Our target is a bacterial protein, or perhaps one domain of it, known as large polyvalent protein associated domain-containing protein: MTLNHVQERLINELMDYARKEYPEIRLGEITDSPSSSDHVWVIIKGIDWDDDDRVTDFTEYMSGKQEDVLVEYGYPISLMPVSMQ

We start from this antibody Fv: VH: EVQLVESGGGLVQPGGSLRLSCAASGFTKKTNLFHWVRQAPGKGLEWVAYIRADRGRTSYADSVKGRFTISADTSKNTAYLQMNSLRAEDTAVYYCARLVLEKSNFPVYLLDYWGQGTLVTVSS VL: DIQMTQSPSSLSASVGDRVTITCRASQSIANNLAWYQQKPGKAPKLLIYSASILKSGVPSRFSGSRSGTDFTLTISSLQPEDFATYYCQQALSIMSVTFGQGTKVEIK

Co-folded model of the target and the binder:
Amino acid sequence: MTLNHVQERLINELMDYARKEYPEIRLGEITDSPSSSDHVWVIIKGIDWDDDDRVTDFTEYMSGKQEDVLVEYGYPISLMPVSMQ
Amino acid sequence: EVQLVESGGGLVQPGGSLRLSCAASGFTKKTNLFHWVRQAPGKGLEWVAYIRADRGRTSYADSVKGRFTISADTSKNTAYLQMNSLRAEDTAVYYCARLVLEKSNFPVYLLDYWGQGTLVTVSS
Amino acid sequence: DIQMTQSPSSLSASVGDRVTITCRASQSIANNLAWYQQKPGKAPKLLIYSASILKSGVPSRFSGSRSGTDFTLTISSLQPEDFATYYCQQALSIMSVTFGQGTKVEIK
């Protein structure tokens, strides 16, 4: 997928925000949502997938900032923890 | 056999207070994410508040900020809504709903379980 | 704030009719939308999540679709038990929820 310079800046800001509480995370890849080509997924490694509480901690921590980005800039961008198969 | 049961509704005067309870049972999943949603007579659904019970993280609709407080007791698997400074426009059926995590390749959160509601009437 | 606008506010239809209800988001929410059915005196019931994924146990006559910021709930052949009010819900954040105003479906 192709990102514009605003999306790249916002992704960097979201990653910086995430690392303040989750310094262990690693960037996997940046892709479209499987069900929506206009939703940017930033794939995140380092969240214990088998621990529902940790997955939810991360999702909850990111929810407000991701929504603020969407409301202010119009770009749906989510940091997505995934199964580490 | 999964249930959410609201209680604590009733008639109260403007400026009064009520405390609602939402008791959850039959859930096998550990995540305790509760929402309160209200519905004024003949009107649509309006979100009120959120709590993650085990972390105490909360959020509120603007219409209730400063007047309502959501809380939880994880040992009882119960969420609460303390409603203060009640107004006539707070008259509604109050539903408790639980957000459930479903995982496959990525997390999905579904507002899939709802109680039957408890009626709050704010009237002189 | 992201606002959800449903249309129509109500409709009347006969058993067997194709019924379409629309929900519009004030800006892009991608596929983060759910549909609920509420019968009188009952709690809402989840029908569809992620705009188009049918919840387990929901009849296949229900379907959801998206075009940009416009979302559609379709009932392909209306049944008597489908008399209800339908709500869309913006599902961007797990910490907050926004509902549309609702669409009341009345059976002639």
């Amino acid at each position: 997928m192709t990102l514009n310079h605003v999306q790249e800046r916002l992704i960097n800001e979201l990653m910086d925000y995430a690392r303040k509480e989750y310094p262990e995370i690693r960037l996997g890849e940046i892709t479209d949502s499987p069900s929506s080509s206009d939703h940017v997924w930033v794939i995140i490694k380092g969240i214990d997938w088998d621990d529902d509480d940790r997955v939810t901690d991360f999702t909850e921590y990111m929810s407000g900032k991701q929504e603020d980005v969407l409301v202010e800039y119009g770009y749906p961008i989510s940091l997505m923890p995934v199964s580490m198969q | 056999e999964v249930q959410l049961v609201e209680s604590g509704g009733g008639l109260v005067q403007p400026g009064g207070s009520l405390r609602l309870s939402c008791a959850a049972s039959g859930f096998t999943k550990k995540t305790n994410l509760f929402h309160w949603v209200r519905q004024a007579p003949g009107k649509g659904l309006e979100w009120v508040a959120y709590i993650r019970a085990d972390r105490g993280r909360t959020s509120y609709a603007d219409s209730v900020k400063g007047r309502f407080t959501i809380s939880a007791d994880t040992s009882k698997n119960t969420a609460y809504l303390q409603m203060n400074s009640l107004r006539a426009e707070d008259t509604a059926v109050y539903y408790c709903a639980r957000l459930v995590l479903e995982k496959s390749n990525f997390p999905v959160y579904l507002l899939d379980y709802w109680g039957q509601g408890t009626l709050v009437t704010v009237s002189s | 704030d992201i606002q959800m606008t449903q249309s129509p506010s109500s409709l009347s239809a006969s058993v067997g009719d194709r019924v379409t209800i629309t929900c519009r988001a004030s800006q892009s929410i991608a596929n983060n939308l759910a549909w609920y059915q509420q019968k009188p005196g009952k709690a809402p019931k989840l029908l569809i999540y992620s705009a188009s994924i049918l919840k387990s146990g929901v009849p296949s006559r229900f379907s959801g679709s998206r075009s940009g910021t416009d979302f559609t709930l379709t009932i392909s052949s209306l049944q008597p038990e489908d008399f209800a009010t339908y709500y869309c819900q913006q599902a961007l954040s797990i910490m907050s929820v926004t509902f549309g105003q609702g669409t009341k479906v009345e059976i002639k």

Numbering runs sequentially along each chain, with no antibody scheme, and binder residues are marked heavy or light. Every structure is a model, and every verdict on binding is computed, not measured.

The site is largely acidic. The heavy chain faces a helical stretch of the target carrying Asp52, Asp53, Thr56, Asp57 and Glu60, and its CDR-H3 reaches Trp41, Trp49 and Met80. The light chain covers the target's Ser35 to His39 loop, along with Leu70, Val71 and Pro76. We call the best design so far the template.

## Mutant 1

We begin with light L92F, in CDR-L3, where the leucine rests against target Leu70. The change is predicted to help binding, and this becomes the template.

The phenylalanine keeps Leu70 and adds target His39, Gln66, Glu67 and Pro76. Its broad ring probably fills space that leucine leaves open.

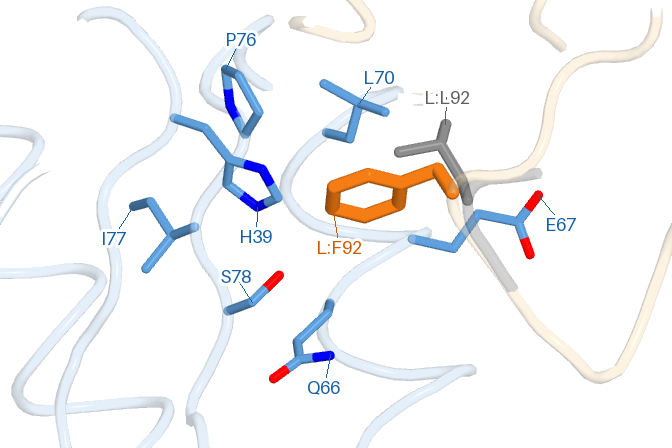
Light L92F among target His39, Gln66, Glu67, Leu70 and Pro76, with the old side chain gray, the new one orange and the target blue. These views use one predicted model apiece and draw its polar contacts as dashes; some don't hold up in repeat predictions, and the text doesn't count them.

## Mutant 2

Next come heavy N32F, Y50T and R55P, with light S28I. Heavy Asn32 has no regular partner, heavy Tyr50 hydrogen-bonds to target Glu60, heavy Arg55 pairs with Asp57, and light Ser28 hydrogen-bonds to Asp38. The model suggests little effect on affinity, so the template stays.

Those polar links disappear, while light Ile28 settles against target Asp38 and Pro76. The links may be dispensable, or the effects may cancel.

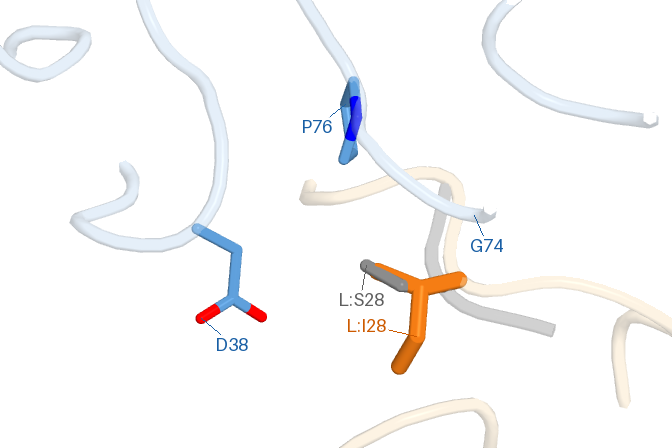
Light S28I beside target Asp38 and Pro76.

## Mutant 3

Now we combine heavy L33I and N105E with light A30G and S93N. Heavy Leu33 touches target Thr56, and heavy Asn105 shares a backbone hydrogen bond with Ser83. Light Ala30 meets His39 and Pro76, while light Ser93 grazes Ser63 and Glu67. With these mutations, the complex is expected to be more stable, and all four enter the template.

Light Asn93 now lies against target Ser63 and Glu67 and hydrogen-bonds to the latter; the other new residues make only faint contact. The amide's longer reach is a plausible cause, but we cannot separate the four.

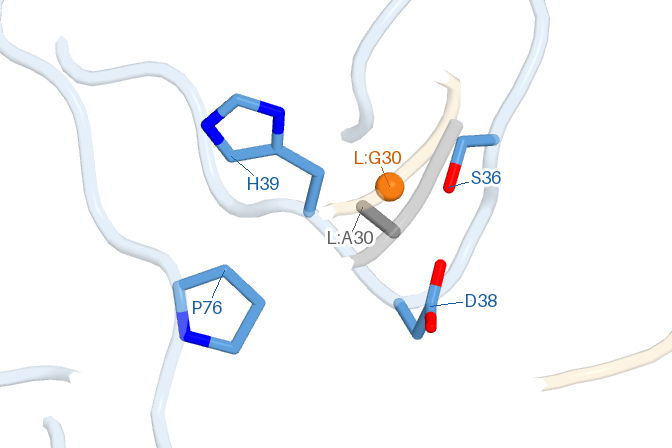
Light A30G near target Ser36, Asp38, His39 and Pro76.

## Mutant 4

Heavy Y50W replaces a tyrosine that both leans on and hydrogen-bonds to target Glu60. The variant is predicted to bind about as strongly, and we keep the template.

Tryptophan only brushes Glu60, so the tyrosine's bond seems to contribute little.

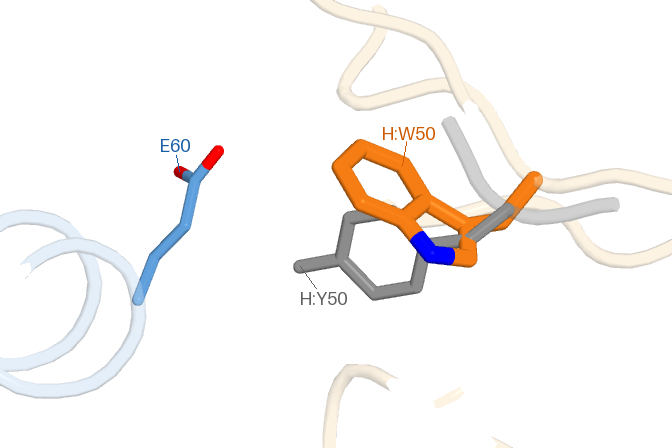
Heavy Y50W beside target Glu60.

## Mutant 5

Here the heavy chain takes Y50E, R55K, F106L and Y109H. Tyr50 and Arg55 engage target Glu60 and Asp57. Heavy Phe106 sits against target Pro34, Trp41 and Val82, and heavy Tyr109 lies on Thr56 and Thr59, hydrogen-bonding to Thr56. The set is predicted to hurt binding and is dropped.

Heavy Lys55 and His109 preserve the old contacts, while heavy Leu106 holds only Trp41. Heavy Glu50 puts a negative charge beside target Glu60, making repulsion a reasonable but unproven suspect.

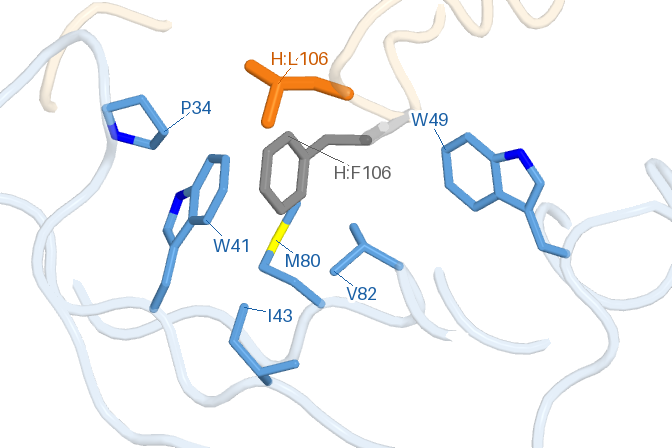
Heavy F106L near target Pro34, Trp41 and Val82.

## Mutant 6

Light S28T alters a serine that hydrogen-bonds to target Asp38 and touches Pro76. The prediction is essentially unchanged affinity, so the template stands.

Threonine keeps Pro76 but loses the bond, which may be worth little if water can replace it.

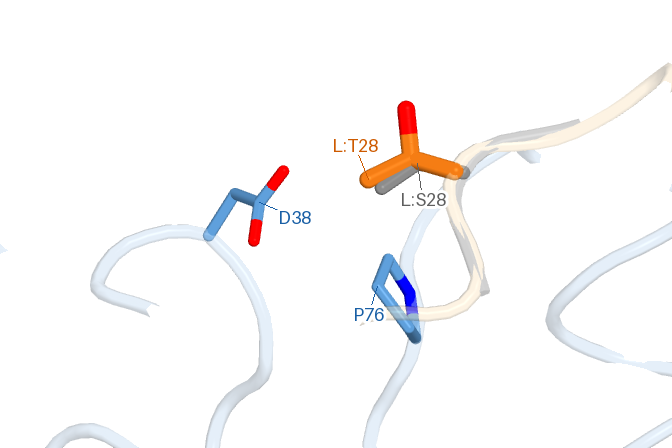
Light S28T with target Asp38 and Pro76.

## Mutant 7

Heavy R57Q replaces an arginine that lies along target Glu60 and forms a salt bridge with it. The modelled complex is about as stable as before, and the mutation is not kept.

Glutamine retains the packing without the charge. Heavy Arg52 also pairs with Glu60 in the template, perhaps making this bridge redundant.

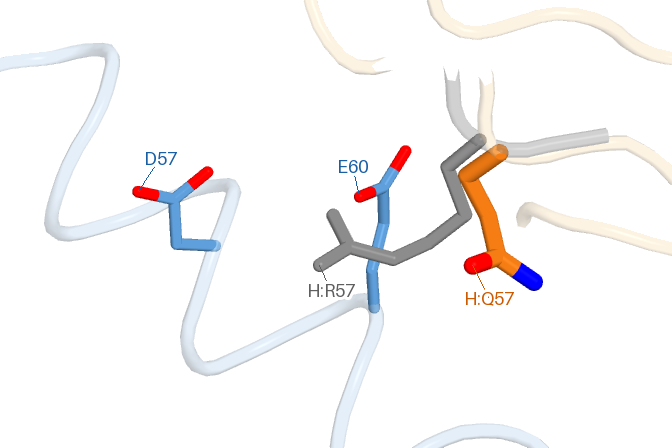
Heavy R57Q near target Asp57 and Glu60.

## Mutant 8

We turn to heavy T31N, S104G and L111M, with light N32F. Heavy Thr31 hydrogen-bonds to target Asp53, and light Asn32 to His39. Heavy Ser104 skims Trp49 and Ser83, and heavy Leu111 has no lasting contact. This variant is expected to bind much like the template, which stays.

Heavy Asn31 bonds to target Thr56 instead, and light Phe32 packs against His39. These look like even trades.

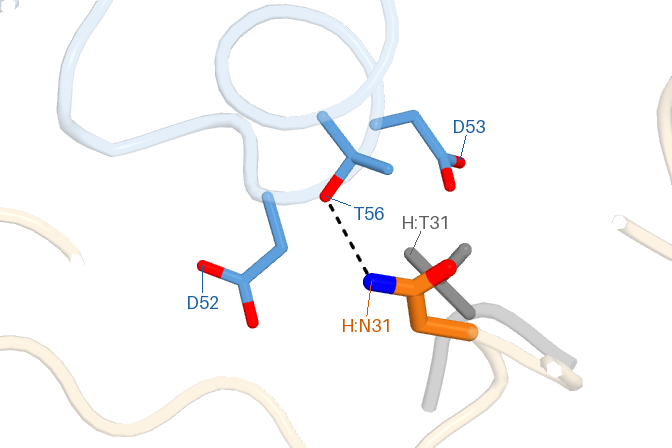
Heavy T31N near target Asp52, Asp53 and Thr56.

## Mutant 9

Heavy Y50L returns to the tyrosine bonded to target Glu60. The change is computed to be neutral for binding, and we leave it behind.

Leucine makes no sustained contact. With tryptophan also tolerated, this position seems not to need a bond to Glu60, though an acid here remains suspect.

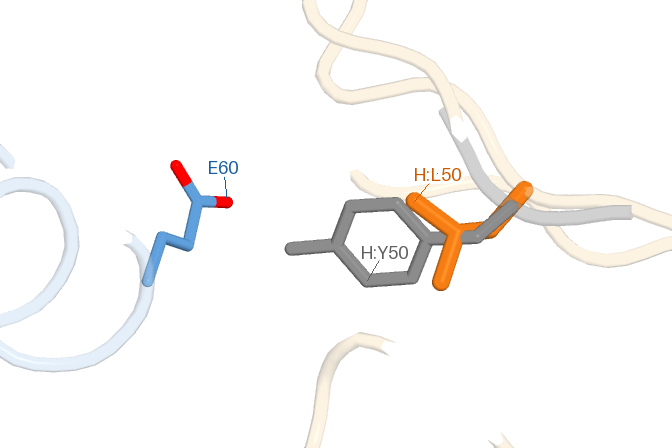
Heavy Y50L beside target Glu60.

## Mutant 10

This one carries heavy L101Y, K103H and Y109T, plus light N32S. Heavy Leu101 touches target Asp52, while heavy Lys103 forms a salt bridge with Asp52 and engages Trp49. Heavy Tyr109 covers Thr56 and Thr59, and light Asn32 bonds to His39. The model flags a large affinity loss, and none is kept.

Heavy Tyr101 adds target Val55 and Thr56, but heavy His103 loses the salt bridge, heavy Thr109 loses its hold, and light Ser32 scarcely reaches His39. The losses presumably outweigh the added packing.

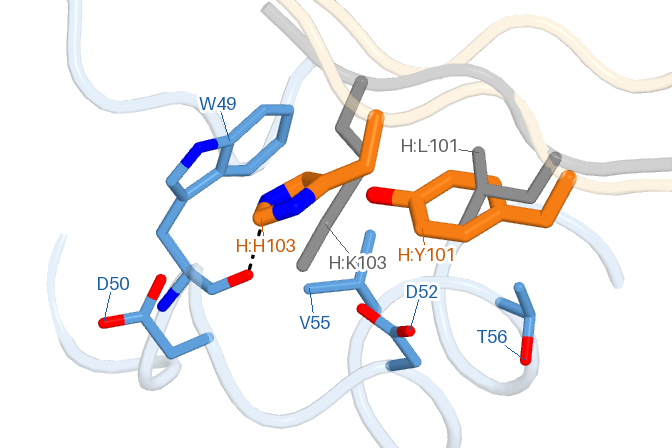
Heavy L101Y and K103H near target Trp49, Asp52, Val55 and Thr56.

## Mutant 11

Light S28I now comes alone, replacing the serine that meets target Asp38 and Pro76. Predicted stability stays about level, and the template is unchanged.

Isoleucine rests on both residues without a hydrogen bond. As with threonine, that bond appears optional.

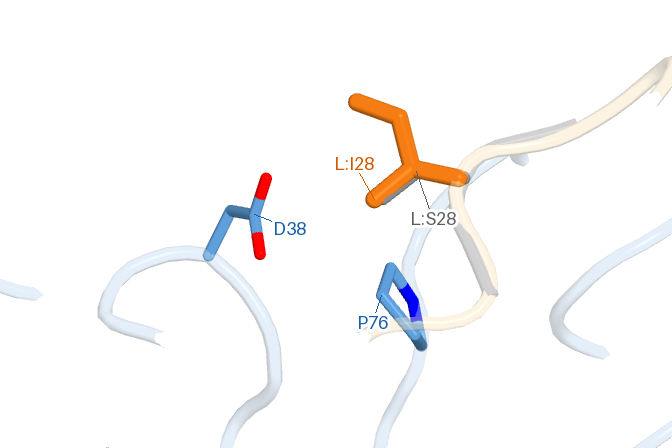
Light S28I against target Asp38 and Pro76.

## Mutant 12

Heavy Y109T by itself replaces the tyrosine on target Thr56 and Thr59. The variant is predicted to bind less strongly and is set aside.

Threonine hardly reaches Thr56, and the CDR-H2 arginines shift their packing. It is probably too short to do what tyrosine does, and histidine did in mutant 5. This may explain part of mutant 10's larger loss.

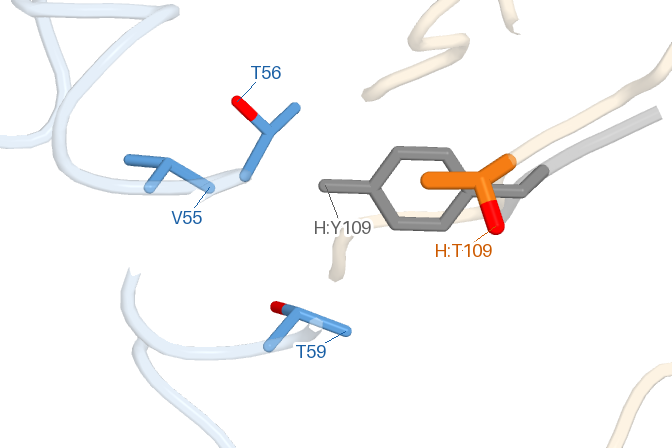
Heavy Y109T near target Val55, Thr56 and Thr59.

## Mutant 13

Next are heavy E105G and light N32V, S52D and F92N. Heavy Glu105 grazes target Trp49 and Pro81 through Ser83. Light Asn32 bonds to His39, light Ser52 has no steady partner, and light Phe92 occupies the patch around Leu70. Together they are predicted to hurt binding badly, so the template remains.

The model cannot place this variant reliably, leaving no contacts to read. Losing the light Phe92 ring would fit mutant 1, but that is conjecture.

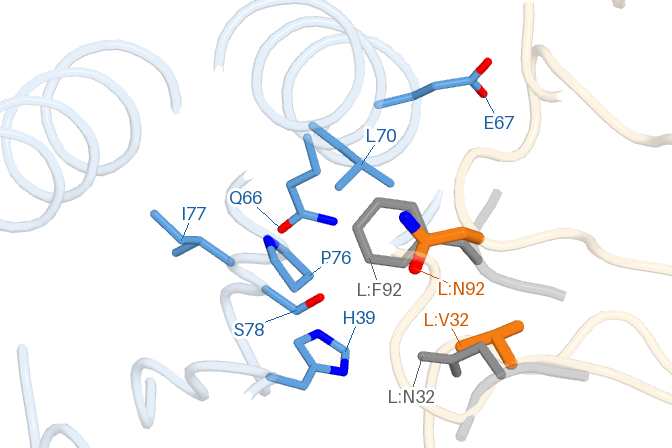
Light F92N and N32V, laid onto the template's pose, near target His39, Gln66, Glu67, Leu70 and Pro76.

## Mutant 14

Heavy S104Y enlarges a residue that just skims target Trp49 and Ser83. The model signals no real shift in affinity, and we keep the serine.

Tyrosine only grazes Trp49, so the extra bulk apparently finds nothing to fill.

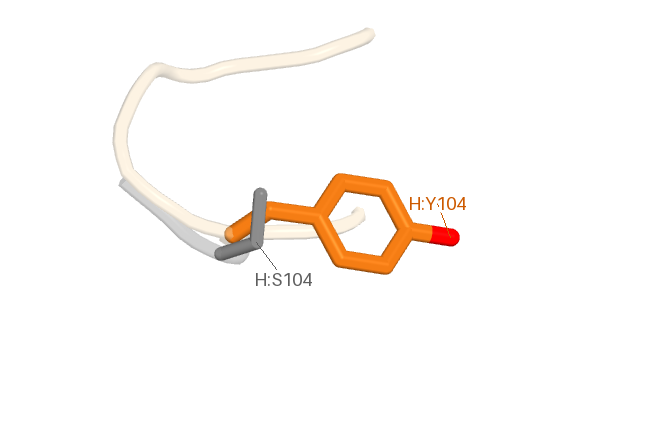
Heavy S104Y, with no target residue near enough to draw.

## Mutant 15

Heavy T31Q lengthens the residue bonded to target Asp53. The complex is expected to be about as stable, so the template holds.

Glutamine hydrogen-bonds to target Asp53, Thr56 and the Asp52 backbone. The richer contacts don't explain the flat result; ordering a flexible side chain and shedding its water may offset them.

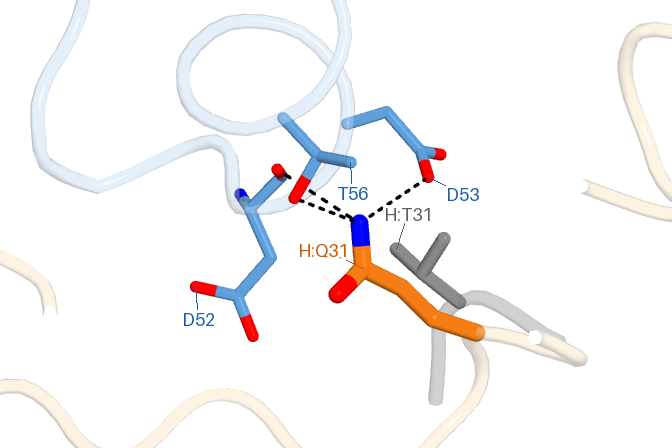
Heavy T31Q with target Asp52, Asp53 and Thr56.

## Mutant 16

The heavy chain now takes I33F, R52I, F106L and Y109K. Heavy Ile33 brushes target Thr56, and heavy Arg52 forms salt bridges with Asp53, Asp57 and Glu60. Heavy Phe106 meets Pro34, Trp41 and Val82, and heavy Tyr109 covers Thr56 and Thr59. The variant is predicted to bind far less strongly and is discarded.

Heavy Phe33 packs against target Thr56, but heavy Ile52 has no salt bridges, heavy Leu106 keeps only Trp41, and heavy Lys109 just grazes Thr59. Losing both the central arginine and the tyrosine is a likely cause, though their shares are unknown.

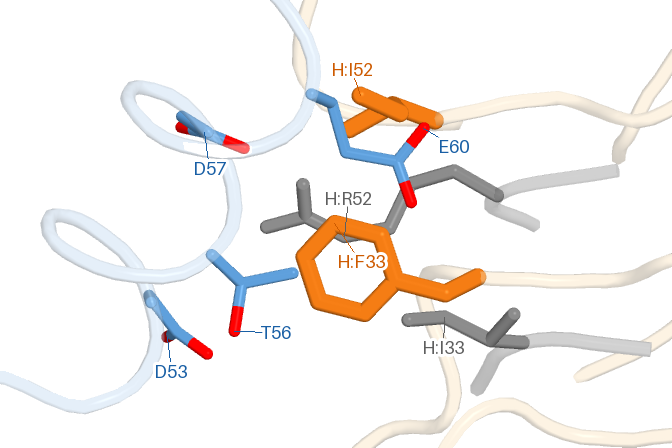
Heavy R52I and I33F facing target Asp53, Thr56, Asp57 and Glu60.

## Mutant 17

Heavy F106S removes the ring lying against target Pro34, Trp41 and Val82. The change is predicted to leave binding about the same, and it is not adopted.

Serine keeps only Trp41. The ring seems dispensable, which makes F106L a less likely culprit in mutants 5 and 16.

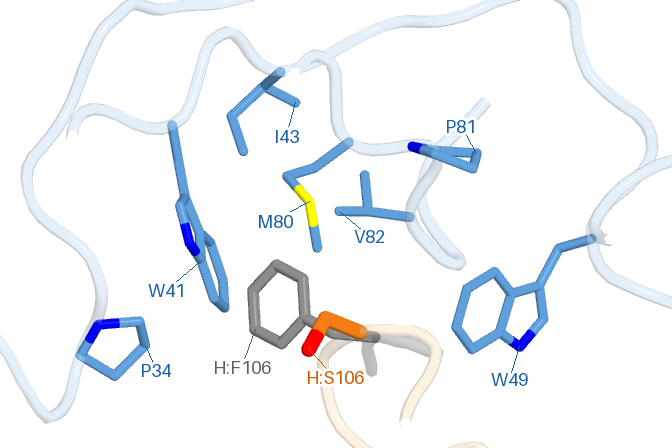
Heavy F106S near target Pro34, Trp41 and Val82.

## What the target wants

The best design is mutant 3, carrying heavy L33I and N105E and light A30G, L92F and S93N: VH: EVQLVESGGGLVQPGGSLRLSCAASGFTKKTNIFHWVRQAPGKGLEWVAYIRADRGRTSYADSVKGRFTISADTSKNTAYLQMNSLRAEDTAVYYCARLVLEKSEFPVYLLDYWGQGTLVTVSS VL: DIQMTQSPSSLSASVGDRVTITCRASQSIGNNLAWYQQKPGKAPKLLIYSASILKSGVPSRFSGSRSGTDFTLTISSLQPEDFATYYCQQAFNIMSVTFGQGTKVEIK

It is predicted to bind far better than the starting antibody, with a confidently modelled interface.

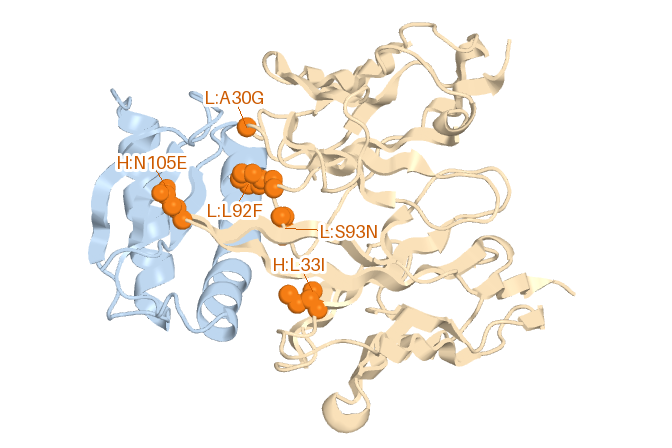
The final complex, with the target pale blue, the binder pale orange and the changed side chains as orange spheres.

The predictions most clearly favor two aromatic residues: phenylalanine at light 92, filling the patch among target His39, Leu70 and Pro76, and tyrosine at heavy 109, reaching Thr56 and Thr59. On evidence from grouped mutations only, they also favor heavy Arg52 against the acidic helix, heavy Lys103 by target Asp52 and Trp49, and light Asn93 bonding to Glu67.

Heavy 31, 57, 104 and 106 and light 28 tolerate the single substitutions tried, and heavy 50 accepts other uncharged side chains. Extra hydrogen bonds or bulk at such positions bring no predicted gain. The models argue against shrinking the aromatics at light 92 and heavy 109 and, more tentatively, against removing the charges at heavy 52 and 103 or placing an acid next to target Glu60.